# Shaping a nanobody interface against a Thermus DUF5615 protein

The starting design is a nanobody (VHH) that sits against a largely helical face of its target, a DUF5615 domain-containing protein from Thermus. All structures and binding outcomes here are computed predictions, not laboratory measurements.

Target sequence: MKILVDMNLSPRWPKVLREAGHEAIWWKEVGAINAPDQALFAWAKEHGYIVLTADLDFPHLLALTGENGPSVLLLRLAYPEPPEATPWVLAALTTHKETLEKGAIAVIGPEKTRLRLLPLR

Starting nanobody: QVQLVESGGALVQPGGSLRLSCAASGFTSSISFMRWYRQAPGKEREWVAGIEISTGSTSYEDSVEGRFTISRDDARNTVYLQMNSLKPEDTAVYYCAALALDDDGYIVQYWGQGTQVTVSS

Structure prediction before any mutation:
């Protein structure tokens, strides 16, 4: 799957996701380092990327706009870093592949992963 | 009932070796990942090592890499932690954990009861 990693997360995320066979990119590789969250979000939707983040602003943007994408993997773990958090993200991508391709928010943690279908209504 | 049962904890001298086992039973879905955590007295539980069951891919916390080895059996129901060059700071209760689907389709982490490892002269 195609994954855009928010700059607020560990820079190790793109590497571990690529090693698992995903197309993962770090936001600063493609956009301005000081770009607002809306720019990251729009870029991800345009290019068909899932956003990996711990920032509640992305789910809030989806709620405000009523859009059907991009899909979001929202990390709500105490330690949202590889390699401890890696299994949670990989399991979500495998288990919910089709739903994430159609548009969803996957809330990962603290004890389980939950999905919300897009658009939020 | 879903169970993870750790065994193999013991008292060992510094520089010694120990092998822990974790047997999984009662899971109705395949286990995606199995992991070892540890908790020293007065400290938070910390992740130690993990293995993806389908691929055998492993990962380690920095302080144990090169000394500890996580592995699985051919039946993929049991994982092991081979601990070499043990140090007093490795003293902890070691917990097995498994990431799998529950009956409702949520991705959940399940925990074992723990096994005590004590490294002292």
């Amino acid at each position: 799957m195609k994954i855009l990693v928010d700059m607020n997360l560990s820079p190790r995320w793109p590497k571990v996701l690529r090693e698992a066979g995903h197309e993962a990119i770090w936001w600063k590789e493609v956009g301005a380092i000081n770009a607002p969250d809306q720019a990251l979000f729009a870029w991800a939707k345009e290019h068909g990327y899932i956003v990996l983040t711990a920032d509640l602003d992305f789910p809030h943007l989806l709620a405000l706009t009523g859009e059907n994408g991009p899909s979001v993997l929202l990390l709500r773990l105490a330690y949202p870093e590889p390699p401890e958090a890696t299994p949670w993200v990989l399991a979500a991508l495998t288990t919910h592949k089709e739903t994430l391709e159609k548009g969803a928010i996957a809330v990962i943690g603290p004890e389980k992963t939950r999905l919300r279908l897009l658009p939020l209504r | 009932q879903v169970q993870l049962v750790e065994s193999g904890g013991a008292l060992v001298q510094p520089g010694g070796s120990l092998r822990l086992s974790c047997a999984a039973s009662g899971f109705t879905s395949s286990i995606s990942f199995m992991r070892w955590y540890r908790q020293a007295p007065g400290k938070e539980r910390e992740w130690v090592a993990g293995i993806e069951i389908s691929t055998g891919s492993t990962s380690y916390e920095d302080s144990v890499e090169g000394r500890f080895t996580i592995s699985r059996d051919d039946a993929r129901n049991t994982v092991y932690l081979q601990m070499n060059s043990l140090k007093p700071e490795d003293t902890a209760v070691y917990y097995c954990a498994a990431l799998a689907l529950d009956d409702d389709g949520y991705i959940v982490q399940y925990w074992g009861q723990g096994t005590q490892v004590t490294v002292s002269s």

Numbering runs sequentially along each chain and follows no antibody scheme. Target residues are always labelled as such; all others belong to the binder.

In CDR3, I107 nestles among target W88, A91, A92, T95 and T113, and its backbone hydrogen-bonds to that of target T113. Y106 lies against target K112 and R114, V108 against target K112, Q109 against target W88, and L99 against target P87 and W88.

In CDR1, F33 rests on target P87, and R35 hydrogen-bonds to the backbone of target E84. S59 in CDR2 meets target P83. From the framework, W47 covers target P83 and E84, while E44 hydrogen-bonds to target Y79.

Each step edits the current lead, meaning the best design so far, and is judged against it.

## CDR3 and its flanking contacts

Step 1 is I107L/V108W/Q109F, and the predicted call is far worse. These CDR3 edits reshape the side chain lodged beside target A91 and A92, and put large rings where smaller residues meet target K112 and W88. No reliable binding arrangement emerges. Crowding is plausible, but no single edit can be blamed.

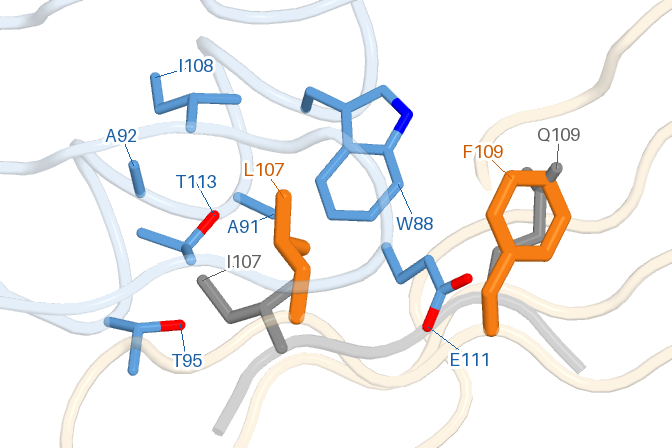
I107L and Q109F are overlaid on the earlier pose near target W88, A91, A92 and T113, with old side chains gray, new ones orange and target residues blue. Here and below, any dashes link polar atoms that lie close in one sampled model; the text follows the consensus of the predictions, so the two can differ.

In step 2, the binder bearing S59G is predicted to stick far less well than the current lead. Glycine removes the small CDR2 side chain that meets target P83, and the binder's placement becomes uncertain. One modest contact hardly explains so large a drop; added backbone flexibility may contribute.

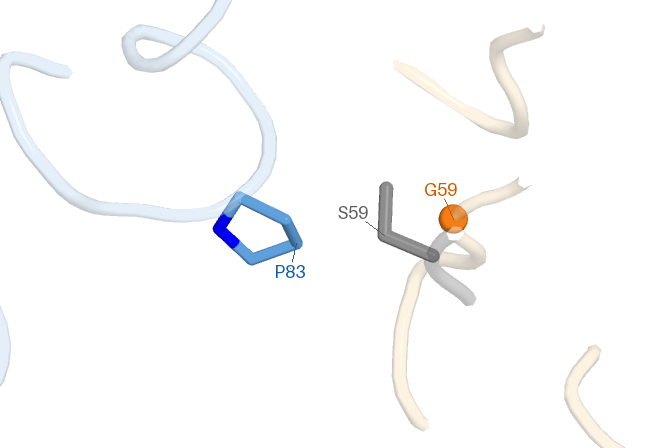
S59G is shown beside target P83.

The F33M/S59Y/G105F mutant of step 3 is expected to bind much less avidly than the current lead. It gives up the CDR1 ring on target P87, enlarges the residue beside target P83, and adds a ring to a CDR3 glycine that only grazes target H96. The complex is too uncertain to show new contacts, and the three effects cannot be separated.

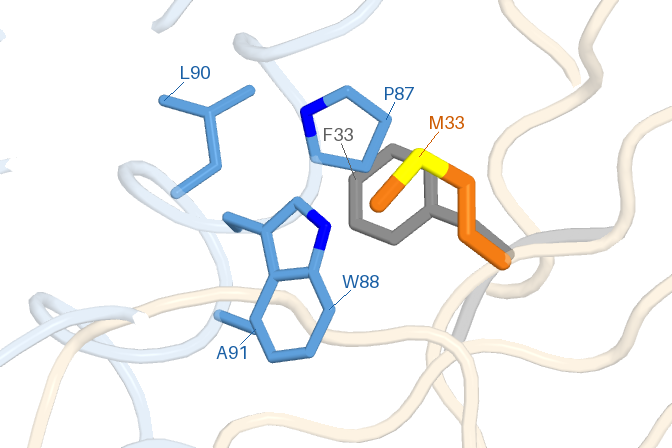
F33M is overlaid on the earlier pose near target P87, W88, L90 and A91.

Step 4 makes the edit I107D, which is computed to underperform the current lead by a wide margin. Isoleucine occupies a mostly nonpolar patch around target W88, A91 and A92. With aspartate, no dependable pose is found, probably because burying a carboxylate strips away its water and offers little in return.

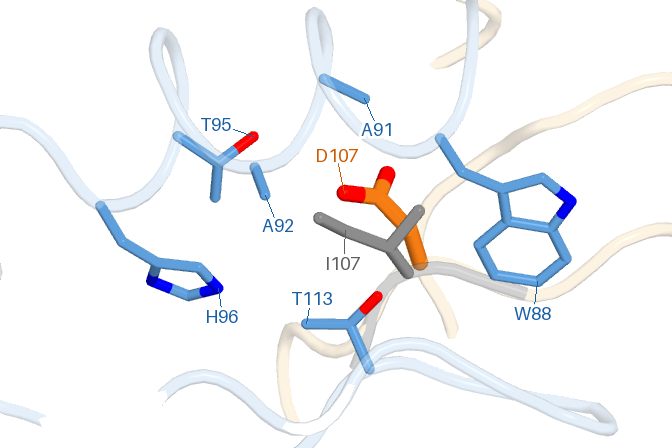
I107D is overlaid on the earlier pose among target W88, A91, A92, T95 and T113.

In step 5, predicted binding strength for the L99F variant is far lower than for the current lead. This CDR3 leucine fits against target P87 and W88, whereas the phenylalanine variant cannot be placed with confidence. Both residues are hydrophobic, so the ring's size or flat shape is the likelier problem.

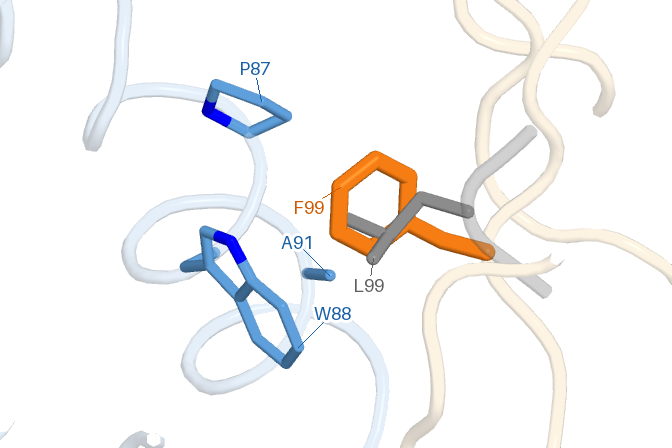
L99F is shown with target P87, W88 and A91.

In step 6, the modelled grip of the R35Y/G105I/I107L variant loosens sharply. The edits replace the arginine that bonds to target E84, add bulk near target H96, and shift the side-chain branch at position 107. No trustworthy complex results. Both variants carrying I107L fare badly, although neither tests it alone.

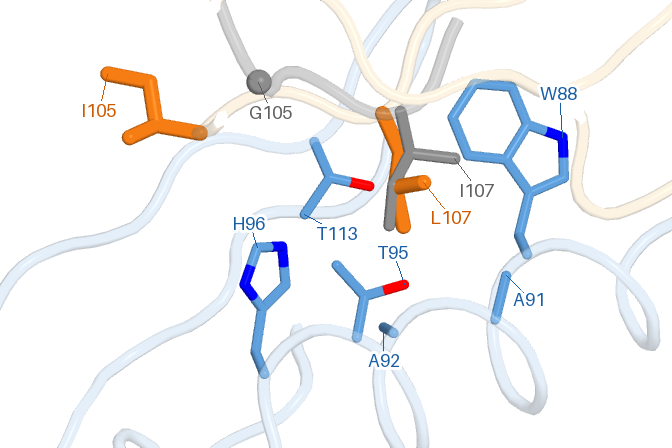
I107L and G105I are shown with target W88, A91, A92, T95, H96 and T113.

## CDR3 along target K112 and T113

Step 7 is Y106E/V108A/Q109P, and the predicted call is far worse. The original residues lie along target K112, R114 and W88; their replacements have no well-defined position. Glutamate might seem suited to two basic neighbours, but proline restricts the backbone and removes an amide hydrogen. The combined result does not reveal what each edit does.

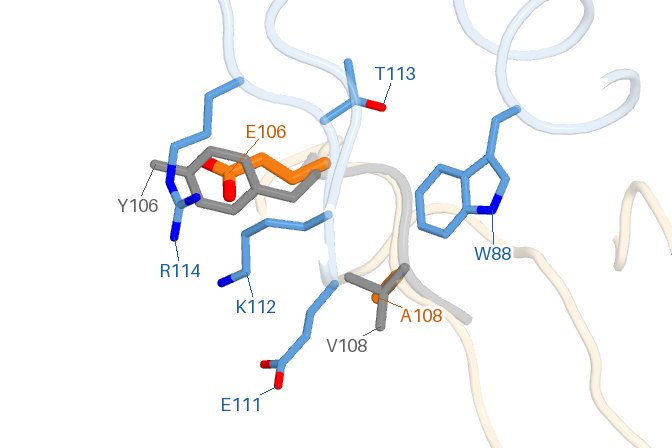
Y106E and V108A are overlaid on the earlier pose near target W88, E111, K112 and R114.

In step 8, the binder bearing I107M is predicted to hold the target far more weakly than the current lead does. Methionine keeps the position nonpolar, yet the fit between target W88 and T113 is no longer reliably reproduced. Together with I107D, this suggests that the site needs isoleucine's compact, branched shape as well as its hydrophobicity.

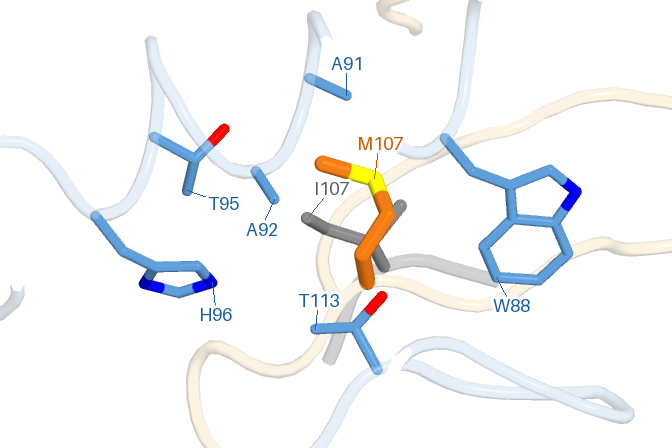
I107M is shown among target W88, A91, A92, T95 and T113.

The V108A mutant of step 9 is expected to bind more avidly than the current lead. Valine presses against target K112, whereas alanine only brushes target W88, E111 and K112. Elsewhere in CDR3, D102 gains a salt bridge to target K112 and Y106 reaches target L115, although I107 loses its packing against target T113. The smaller side chain may give the lysine room to pair with the aspartate. V108A is carried forward.

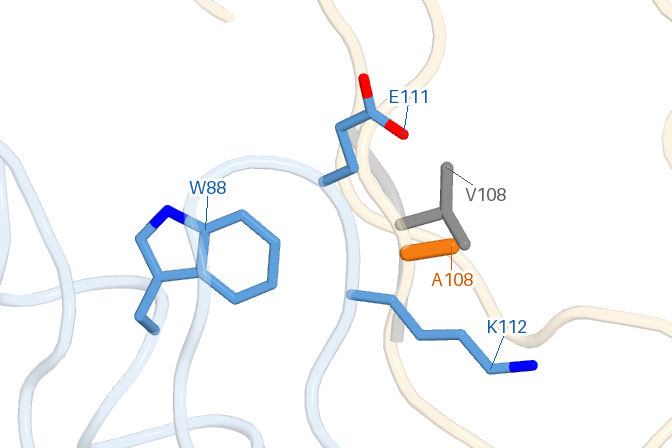
V108A is shown with target W88, E111 and K112.

## Outer CDR1 and the polar contacts

Step 10 makes the edit T28V, which is computed to fall far behind the current lead. This CDR1 threonine has no lasting contact with the target, yet exchanging its hydroxyl for a methyl leaves the docking uncertain. The contacts do not explain this result.

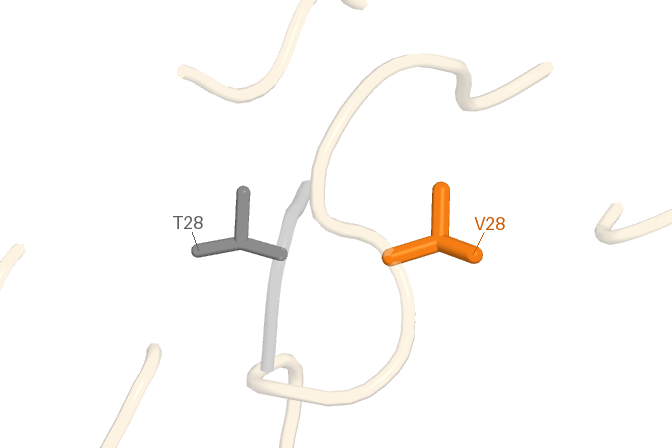
T28V is overlaid on the earlier pose, with no target residue near enough to draw.

In step 11, predicted binding strength for the D102E/A108H/Q109H variant is far below that of the current lead. In the lead, D102 pairs with target K112, A108 sits lightly beside that lysine, and Q109 rests on target W88 while sharing a backbone hydrogen bond with target E111. The variant has no convincing pose. A longer acid or either new ring could upset this closely linked cluster.

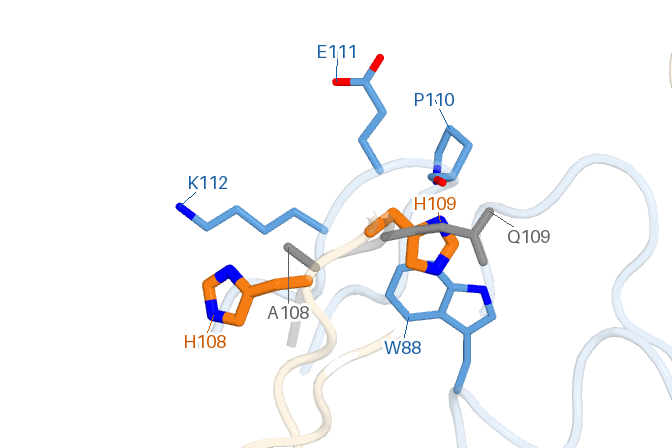
Q109H and A108H are overlaid on the earlier pose near target W88, P110, E111 and K112.

In step 12, the modelled grip of the R35K/D102E/D104S variant weakens greatly. R35K and D102E keep their charges but alter the geometry of groups that bond to target E84 and K112, respectively. D104S removes a CDR3 acid that skims the same lysine. The binder cannot be placed reliably, and which edit matters most is unresolved.

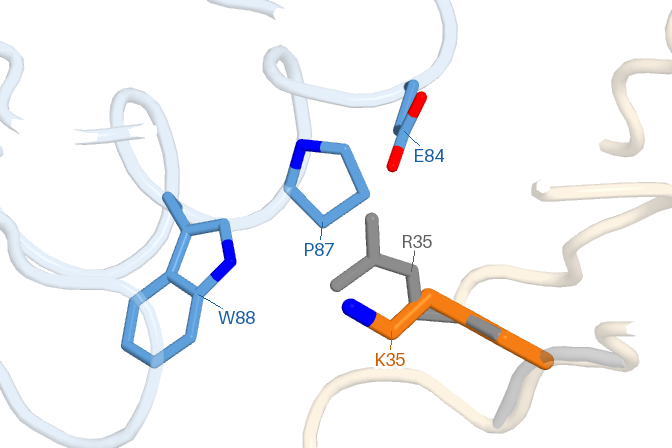
R35K is overlaid on the earlier pose near target E84, P87 and W88.

Step 13 is Q109Y, and the predicted call is far worse. Glutamine lies against target W88, with its backbone bonded to target E111. Tyrosine could in principle stack on tryptophan, but no credible complex forms in the model. Its rigid ring may be too bulky where the two backbones run so close.

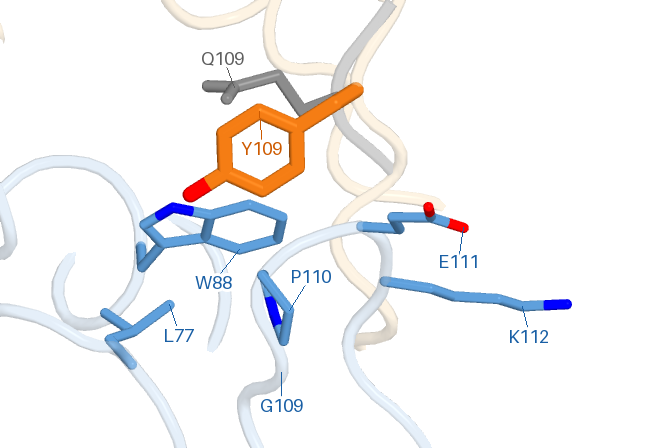
Q109Y is overlaid on the earlier pose near target L77, W88, P110 and E111.

## The CDR loops across the target's helices

In step 14, the binder bearing R35Y/L101I/G105L is predicted to stick much less well than the current lead. The arginine bonded to target E84 becomes aromatic, while the CDR3 edits alter light contacts with target T95 and H96. The resulting pose is unreliable. Every variant replacing G105 fares poorly, which may reflect a need for glycine's flexibility, but each carries other edits too.

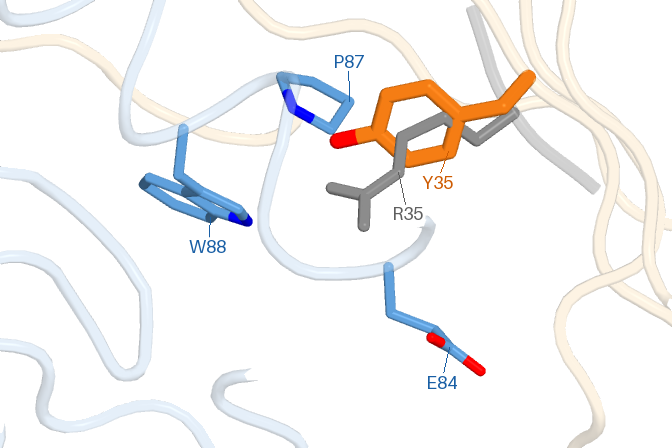
R35Y is shown with target E84, P87 and W88.

The S59F/L99V/Y106T mutant of step 15 is expected to bind far less avidly than the current lead. S59 now only grazes target P83, while L99 lies on target P87 and W88, and Y106 on target K112 and L115. Shortening the two CDR3 residues may cost packing, but without a dependable structure or separate tests, the cause stays open.

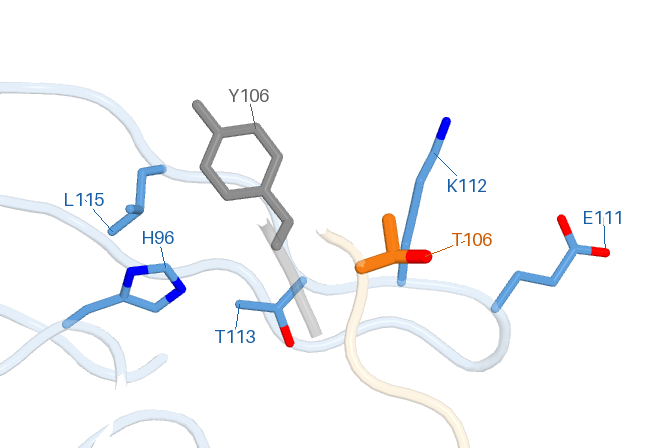
Y106T is shown with target H96, K112, T113 and L115.

Step 16 makes the edits R35P/S59F/Y106A, which together are computed to outperform the current lead by a wide margin. P35 trades arginine's hydrogen bond to target E84 for packing against target P87. F59 replaces a glancing contact with target P83 by spreading over target V16, T86 and L90, a largely nonpolar surface suited to a phenyl ring. A106 stays against target K112 and meets target R114 in place of L115.

Elsewhere, S32 and L99 gain contact with target A91 and E52 hydrogen-bonds to target T94, while Q109 loses its backbone bond to target E111. Broader packing on the helices plausibly outweighs the lost bonds. S59F also appears in step 15, so its context evidently matters and the credit belongs to the set. All three edits are carried forward.

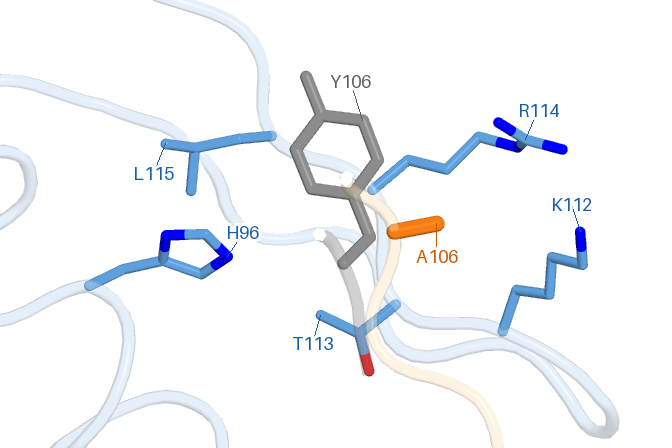
Y106A is shown with target H96, K112, R114 and L115.

In step 17, predicted binding strength for the E52D/F59S/D103E variant is far lower than for the current lead. In CDR2, D52 keeps the hydrogen bond to target T94 but loses glutamate's packing on target L90, and S59 keeps none of phenylalanine's contacts. Position 103 has no steady contact either way. S32 exchanges packing on target A91 for a hydrogen bond to target T95. Uncovering the patch around target L90 is the likeliest cost, though both CDR2 edits contribute to that exposure.

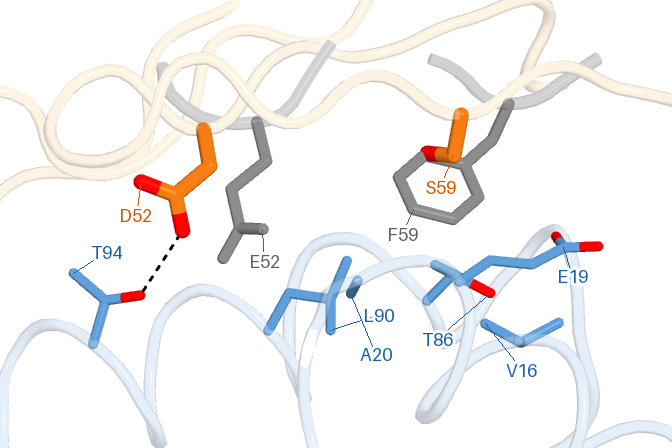
F59S and E52D are shown with target V16, T86, L90 and T94.

In step 18, the modelled grip of the F33L/F59Y/I107W variant loosens drastically. The original residues cover the helical face around target P87, L90 and A91, but the variant adopts a different pose. L33 meets target H60, Y59 lies on target Q38, L61 and L64, and W107 just brushes target L120. Tryptophan may be too large for isoleucine's niche, although the other edits could also drive the move.

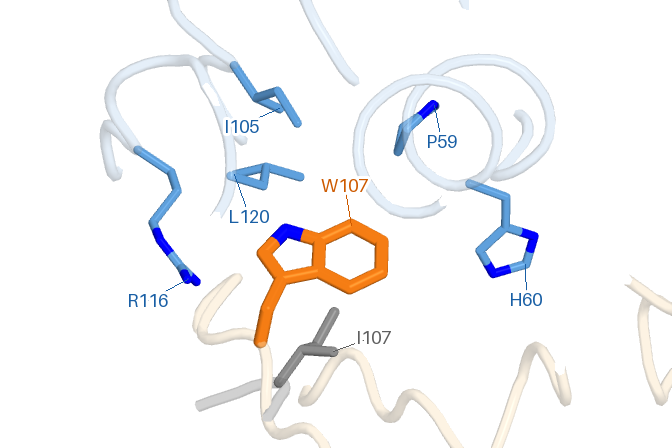
I107W is shown near target P59, H60, R116 and L120, with the old binder overlaid on the new pose.

## The whole interface

The best design of the series comes from step 16 and carries R35P/S59F/Y106A/V108A. It is predicted to bind far better than the start, and its interface is modelled with confidence.

Final nanobody: QVQLVESGGALVQPGGSLRLSCAASGFTSSISFMPWYRQAPGKEREWVAGIEISTGSTFYEDSVEGRFTISRDDARNTVYLQMNSLKPEDTAVYYCAALALDDDGAIAQYWGQGTQVTVSS

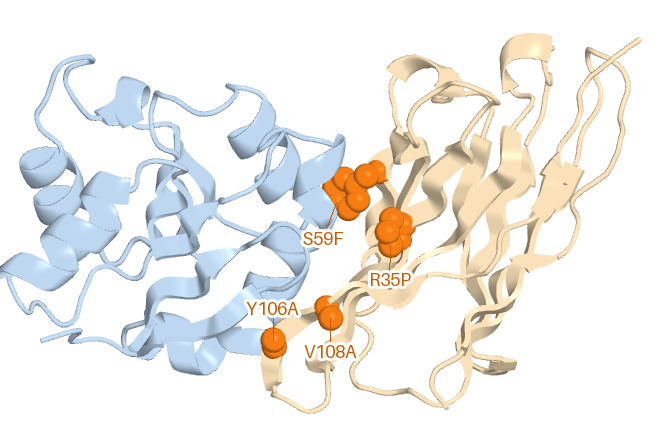
The final complex is shown with the target pale blue, the binder pale orange and the side chains that differ from the start as orange spheres.

## What this target wants from a binder

The predictions favor closely fitted nonpolar side chains on the target's helices. I107 fills the niche around target W88, A91 and A92, with L99 and Q109 also against target W88. F33, P35 and W47 gather around target P87, and F59 covers target V16, T86 and L90.

Around that core, they favor well-placed polar partners: E52 for target T94, S57 for the backbone of target E19, and D102 for target K112. Beside that lysine, the best design has small alanines at positions 106 and 108. Only V108A shows a predicted benefit alone; P35, F59 and A106 are supported as a group.

The predictions argue against aspartate or methionine at 107, aromatic rings at 99 or 109, glycine at 59 and, for unclear reasons, valine at 28. They favor keeping target L90 covered and matching each side chain to its space over simply adding hydrophobic bulk.